User: How does a small binder grip a surface made largely of methionines, alanines and glycines, with polar side chains around its rim? The target is a YCII-related domain-containing protein from Actinomycetes.

Target sequence: MQFIMWSSHSPESEAGTPPSPELMADMAEFMNEVAQAGILVTAGGCPPSSQVVRITSEGGKITHTDGPFTETKELIGGFAIVDVKSMEEAVEWSTRFFKVGGGDGYGYVSPLFTGAGD

Starting minibinder: SEEKKEKIKIIVENFLKGFSSEQIKELIKIVEKYFEKGGLSIEEFKEELRKYLTPIEISILIFLLFYFIQ

The predicted pose of the binder on its target:
């Protein structure tokens, strides 16, 4: 079963605060475990909101707003698509990601339907 | 810069623990070339990485690099 998972940048990351060597090492090691588990379909990341454009459609009017934004909790800092046995397993991987990262933030896990089946 | 090189070293060594010291050195050089002015294009970077890494490993490495270095 496929799930999409994403999280926002932490306040530190959104502000451009450099990551510690320990954070980088621990996350790199965690991602090695992810690779070895064979569950990853794809993953990616986005820069802090200062490089993001928001597109708004209201009453047929389209507008663009350049970041940075103060409300970033739904914005993607990082995402992954995984193929696992259950929602519980997907949530477990997302929980481990947050434990390794150690920062405040929001993460989301959703079933993913692509129209190709499953 | 020396800070960027140190970050690259930490990421590559900890993500690719199963690789030989020689492979790690070559991979670090490839990543450093990508971040240099006038360095590798993203397509050239991916082609060099394919010599050592699977597509999934390349995706994760790119994720880690842009998440932490950019």

Reply: Methionines offer flexible, oily surfaces, while alanines and glycines let a partner approach the backbone, so the problem is one of matching shapes. The starting binder sets its first and fourth helices against a target helix bearing Met24, Met27 and Met31, and also reaches a neighbouring strand. Every structure and effect here comes from computational prediction, with nothing measured in a lab.

User: What about E3M? The binder's Glu3, in helix 1, has no lasting contact with the target.

Reply: It is predicted to be neutral. Methionine finds no partner either, and the starting design remains the running best.

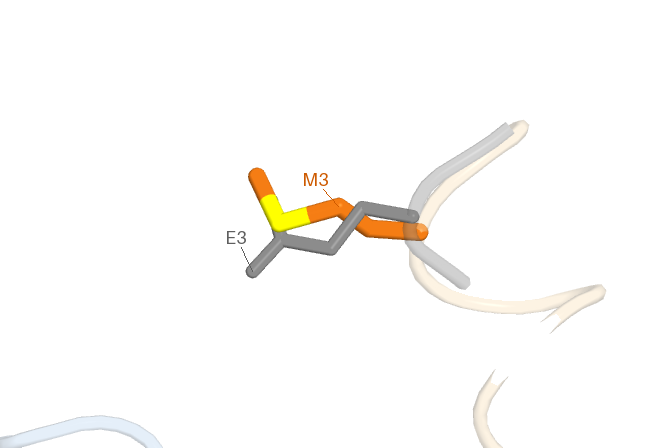
E3M, with no target residue near enough to draw; close-ups show the old side chain in gray, the new in orange and target residues in blue. Only one of the repeated predictions is pictured each time, with dashes for its possible hydrogen bonds; a bond that most other predictions lack is treated as absent in the text.

User: And K7Q? Lys7, also in helix 1, lies against the target's Met24.

Reply: This mutant comes out ahead in the prediction and becomes the running best. Glutamine touches the same methionine, so the contacts don't explain the gain. An uncharged side chain may sit more comfortably beside that oily surface.

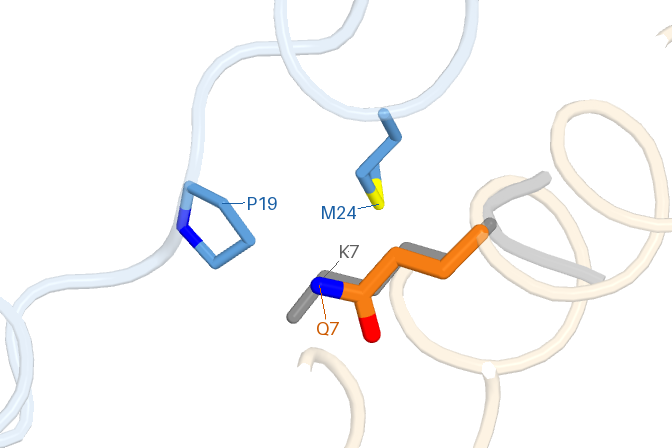
K7Q with target Pro19 and Met24.

User: What if E3D, F63W and L64V come together? Glu3 grazes the target's Pro18. In helix 4, Phe63 meets target Met31, Ala43, Gly44 and Phe97, and Leu64 meets Met27, Ala28 and Met31.

Reply: They are predicted to destabilize the complex and are dropped. Trp63 keeps those partners and hydrogen-bonds to the Gly44 backbone, but Val64 falls short of Met27 and Asp3 touches nothing. The binder's Tyr67 also loses target Phe97, among other losses. A larger ring beside a shorter neighbour may disturb the fit, though no single change can be blamed.

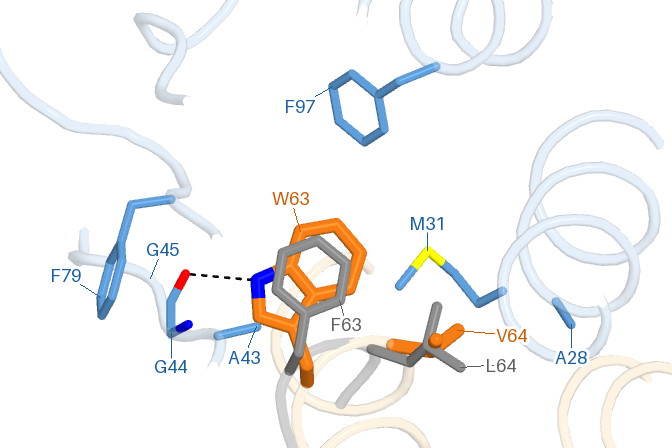
F63W and L64V with target residues including Ala28, Met31, Gly44 and Phe97.

User: How does S21D fare? The binder's Ser21 sits in helix 2, clear of the target.

Reply: It ranks about level with the running best and is not kept. Aspartate is equally out of contact.

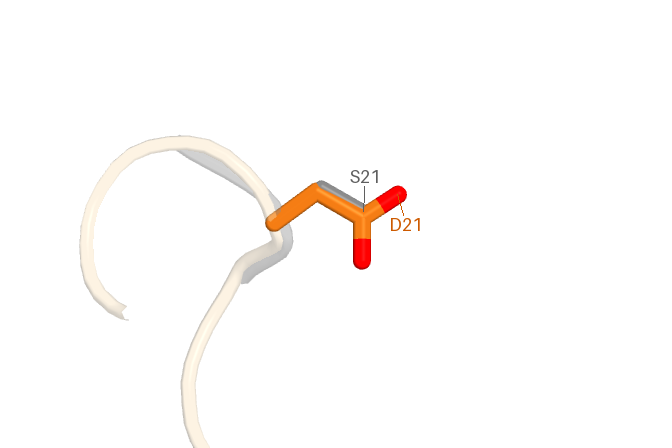
S21D, with no target residue close enough to draw.

User: What does F15W do? Phe15, in helix 1, rests on the target's Ala28, Met31 and Asn32, with a backbone hydrogen bond to Asn32.

Reply: It is predicted to diminish binding, so phenylalanine stays. Tryptophan loses Met31 and the hydrogen bond, and the binder's Lys17 stops nestling against target Glu29. Despite new contacts along helix 4, the double ring seems too bulky to settle here.

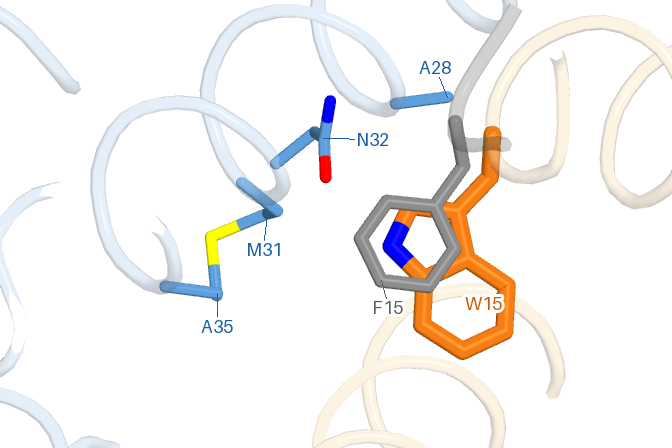
F15W with target Ala28, Met31, Asn32 and Ala35.

User: And I60A? Ile60, in helix 4, touches the target's Met31, Ala35 and Leu40.

Reply: The change is predicted to stabilize the complex, giving a new running best. Alanine retains only Met31, and Phe15 loses its hydrogen bond, but the binder's Ile56 now reaches target Ala35 and its Ser59 reaches Thr42. Removing a branched side chain plausibly lets the helix settle closer.

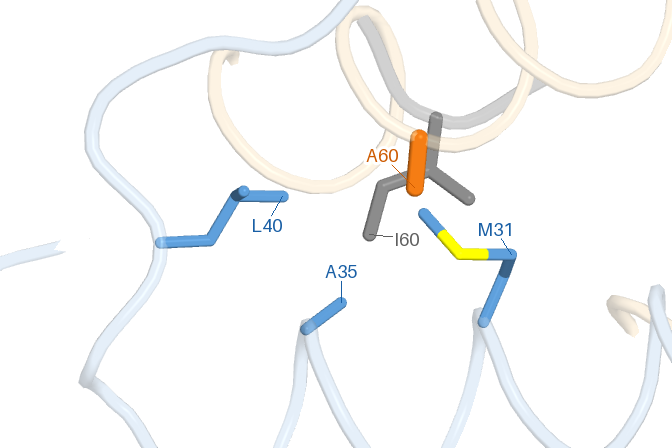
I60A with target Met31, Ala35 and Leu40.

User: What of E3N, I56S and F66G together? Glu3 now lies against the target's Pro18. In helix 4, Ile56 touches target Ala35 and Leu40, and Phe66 touches Gly45.

Reply: This mutant ranks higher, and all three changes carry forward. Asn3 leaves the target, Ser56 keeps Ala35, and Gly66 only brushes Gly45 and Cys46. Meanwhile the binder's Glu57 hydrogen-bonds to target Gln36, Ser59 reaches Leu40, and Phe15 regains its bond to Asn32. Less bulk may improve how helix 4 sits, but the credit belongs to the group.

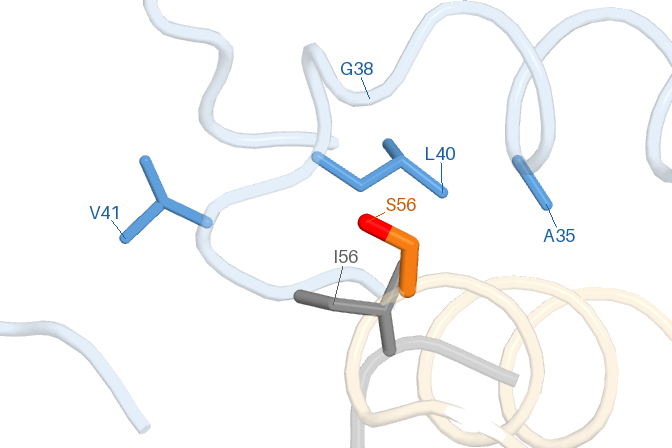
I56S with target Ala35, Gly38, Leu40 and Val41.

User: Suppose Q7I, S56I and A60I are combined. Gln7 touches the target's Met24, Ser56 its Ala35, and Ala60 its Met31.

Reply: The mutant falls far behind in the prediction and is discarded. Ile7 keeps Met24, Ile56 trades Ala35 for Leu40, and Ile60 adds Ala35 and Leu40. However, the binder's Ile11, Glu57 and Ser59 lose target Met24, Gln36 and Leu40, respectively. The restored isoleucines may prop helix 4 away, which fits the earlier I60A result, though Ile7 could contribute.

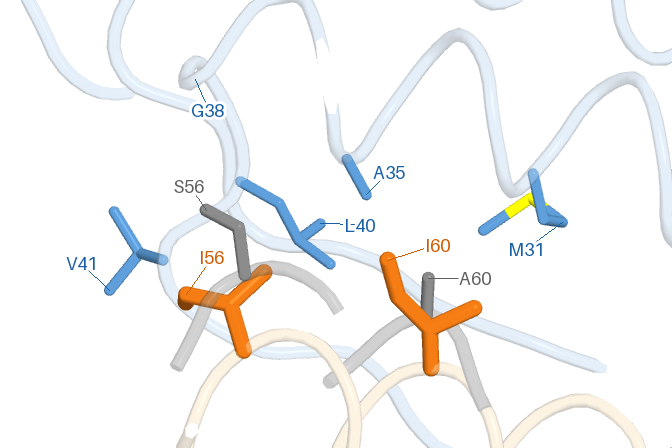
A60I and S56I with target Met31, Ala35, Gly38, Leu40 and Val41.

User: How about Y67D? Tyr67, late in helix 4, lies against the target's His9, Gly77, Gly78 and Phe97.

Reply: It is predicted to be deleterious, and tyrosine stays. Aspartate holds none of those contacts, and the binder's Phe63 loses target Phe79. Glycines leave backbone exposed for a flat ring to cover, which a short, charged side chain probably cannot do.

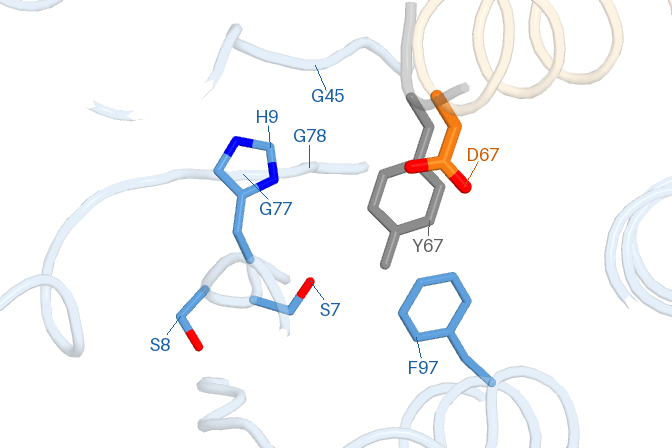
Y67D with target residues including His9, Gly77, Gly78 and Phe97.

User: And S56H, Y67I and F68K together? Ser56 touches target Ala35, Tyr67 covers that glycine patch, and Phe68, in helix 4, meets target Pro19, Leu23, Met24 and Met27.

Reply: They are predicted to diminish binding greatly, and none is kept. The binder sits differently on the target. His56 hydrogen-bonds to the backbone of target Gly38 and Leu40, but Ile67 merely skims the glycines and Lys68 retains only Met27. Losing both aromatic rings likely outweighs the new bonds.

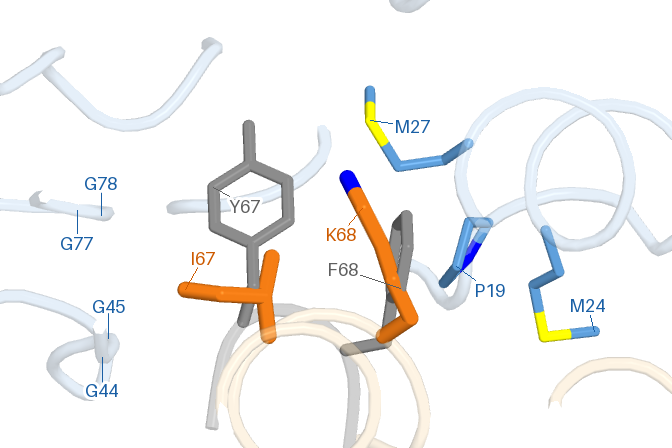
Y67I and F68K with target residues including Pro19, Met24, Met27, Gly77 and Gly78.

User: What about F15L? Phe15 touches the target's Ala28, Met31 and Asn32, and has its backbone hydrogen bond.

Reply: The predicted effect is neutral, leaving the running best as it is. Leucine gives up Ala28 but preserves Met31, Asn32 and the bond. Taken with F15W, this suggests that a moderate hydrophobic side chain reaching Met31 is enough.

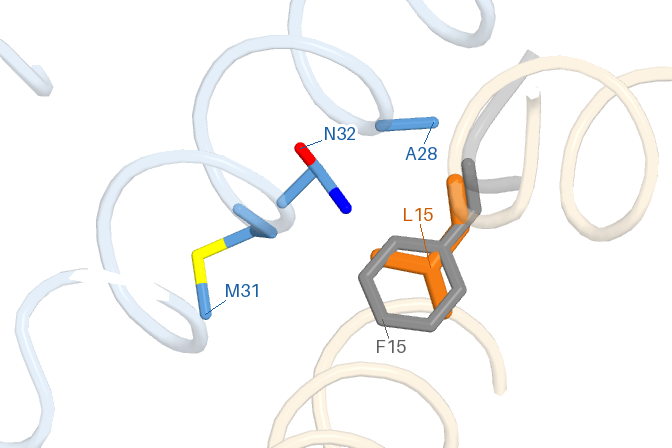
F15L with target Ala28, Met31 and Asn32.

User: How does Q70M do? Gln70, the binder's C-terminal residue, leans on the target's Pro48.

Reply: It ranks neither higher nor lower, so glutamine remains. Methionine only grazes target Pro47 and Gln51, and this end of the chain probably contributes little.

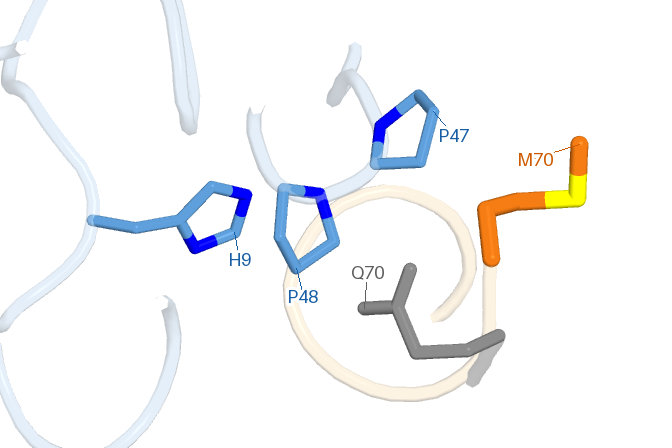
Q70M with target His9, Pro47 and Pro48.

User: And E57D? Glu57, in helix 4, hydrogen-bonds to the target's Gln36.

Reply: The prediction is essentially unchanged, and glutamate stays. The shorter acid makes the same bond, so either length appears to reach.

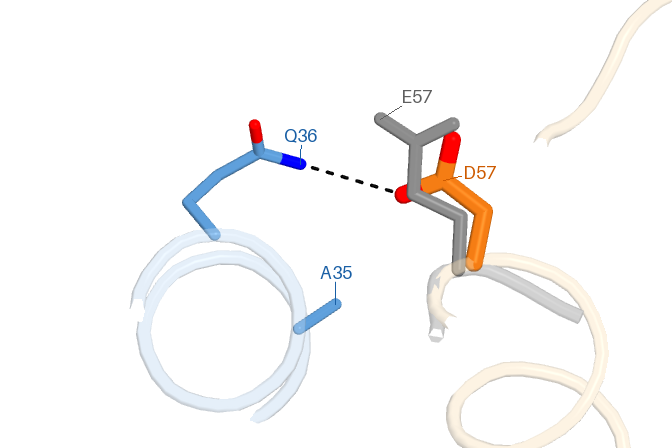
E57D with target Ala35 and Gln36.

User: What happens with N14I, Y67L and F68W? Asn14, in helix 1, touches target Ala25. Tyr67 meets His9, Gly77, Gly78 and Phe97, and Phe68 meets Pro19, Leu23, Met24 and Met27.

Reply: The combination is predicted to be strongly deleterious and is set aside. Ile14 adds Ala28 and Trp68 keeps its predecessor's partners, but Leu67 makes only glancing contact with glycines. The binder's Ile10 also loses target Pro21 and Ala25, and Ile11 loses Met24. The missing tyrosine is a likely cause, and tryptophan may also crowd helix 1, but these effects cannot be separated.

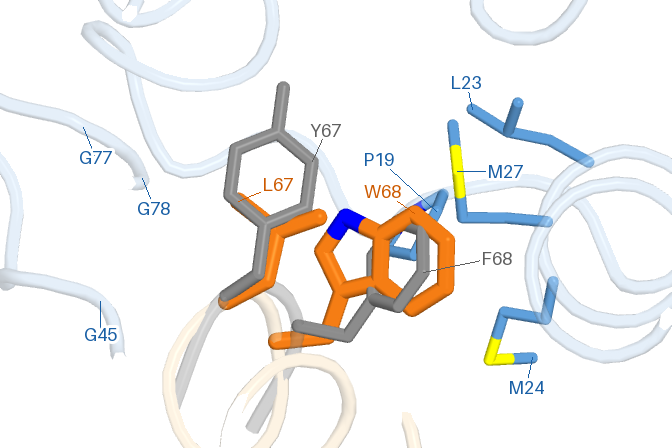
F68W and Y67L with target residues including Pro19, Leu23, Met24, Met27, Gly77 and Gly78.

User: What about N14F alone, where the asparagine touches target Ala25?

Reply: It comes out even in the prediction and is not adopted. The ring keeps Ala25 and adds Glu29, perhaps too exposed a spot to reward more hydrophobic surface.

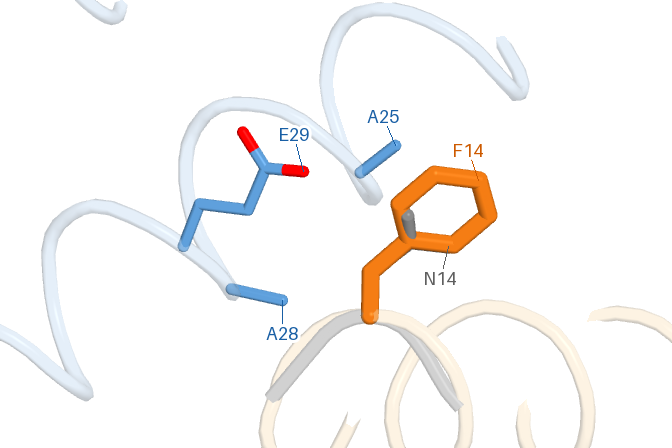
N14F with target Ala25, Ala28 and Glu29.

User: And E57M, at the glutamate that hydrogen-bonds to target Gln36?

Reply: This is predicted to be neutral, so the running best stands. Methionine gives up the bond and rests against target Ala35. Either the bond is worth little or the new contact compensates.

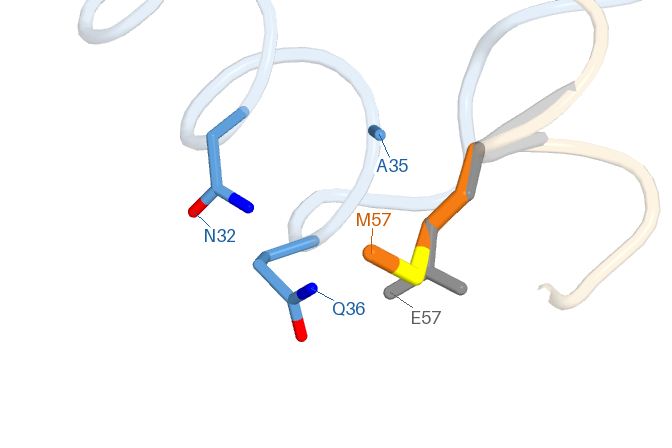
E57M with target Asn32, Ala35 and Gln36.

User: How do Q7Y, I10L and F63K fare together? Gln7 touches target Met24, and Ile10, in helix 1, touches Pro21, Met24 and Ala25. Phe63 lies among Met31, Ala43, Gly44, Gly78, Phe79 and Phe97.

Reply: The mutant ranks lower and is not kept. Tyr7 adds Pro19, Leu10 keeps the same partners, and Lys63 retains all but Phe97. Placing a charge in such a nonpolar pocket is the likeliest cost, though it is not tested alone.

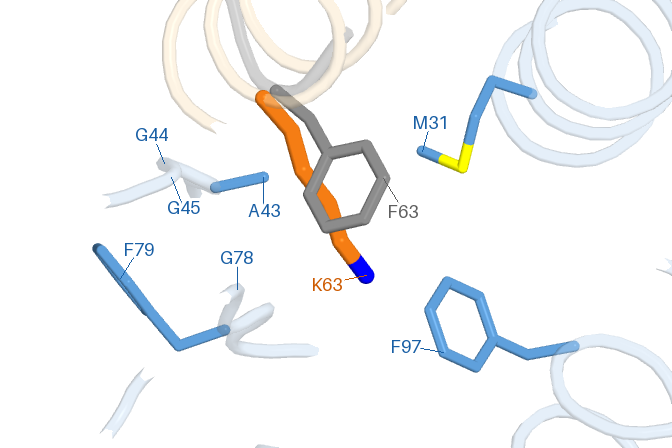
F63K with target residues including Met31, Ala43, Gly44, Phe79 and Phe97.

User: And Q7Y, F15L and S59W? Gln7 touches target Met24, Phe15 touches Ala28, Met31 and Asn32, and Ser59, in helix 4, touches Leu40 and Thr42.

Reply: Together they leave predicted binding about the same, and none carries forward. Tyr7 again adds Pro19 and Leu15 drops Ala28. Trp59 spreads along the target strand from Leu40 to Ala43, hydrogen-bonding to the Val41 backbone, while the binder's Ile11 loses Met24. There seems to be room for tryptophan, but the added contacts bring no net gain in this combination.

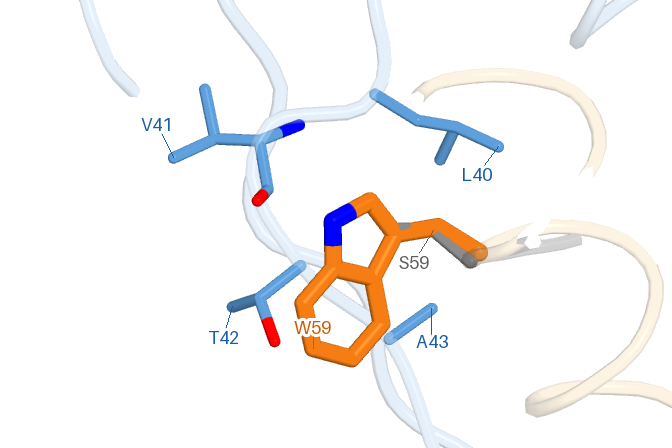
S59W with target Leu40, Val41, Thr42 and Ala43.

User: Which design is best overall?

Reply: The one carrying E3N, K7Q, I56S, I60A and F66G. It ranks far higher than the start, and its interface is predicted with confidence.

Final sequence: SENKKEQIKIIVENFLKGFSSEQIKELIKIVEKYFEKGGLSIEEFKEELRKYLTPSEISALIFLLGYFIQ

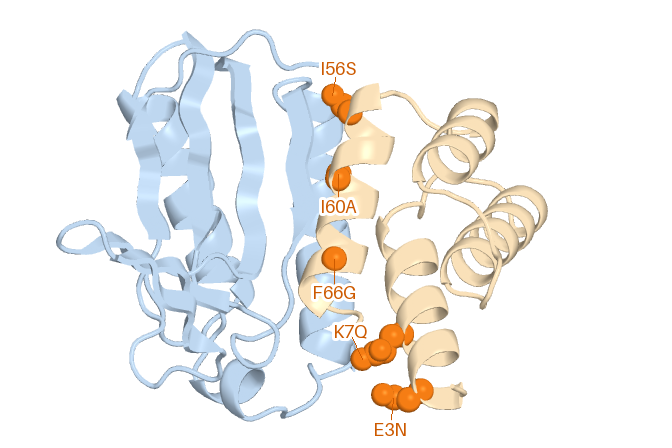
The final complex, with the target pale blue, the binder pale orange and the side chains that differ from the start as orange spheres.

User: So what does this target want from a binder?

Reply: The predictions favor a nonpolar core on helix 4. The binder's Phe63 fills the pocket by target Met31 and Phe97, Tyr67 covers Gly77 and Gly78, and Leu64 and Phe68 lie along the methionine-rich helix. Tyr67 has the most direct support, since the others change only in groups. From helix 1, Ile10 and Ile11 meet target Met24, position 15 suits phenylalanine or leucine, and position 7 does better with glutamine than lysine.

Facing target Ala35 and Leu40, the predictions favor small residues: alanine at binder position 60 and, less certainly, serine at 56. Binder positions 14, 21, 57 and 70 tolerate the replacements tried. They disfavor isoleucine at 60, tryptophan at 15, and every mutant that removes the ring at 67 or puts a charge into the aromatic core.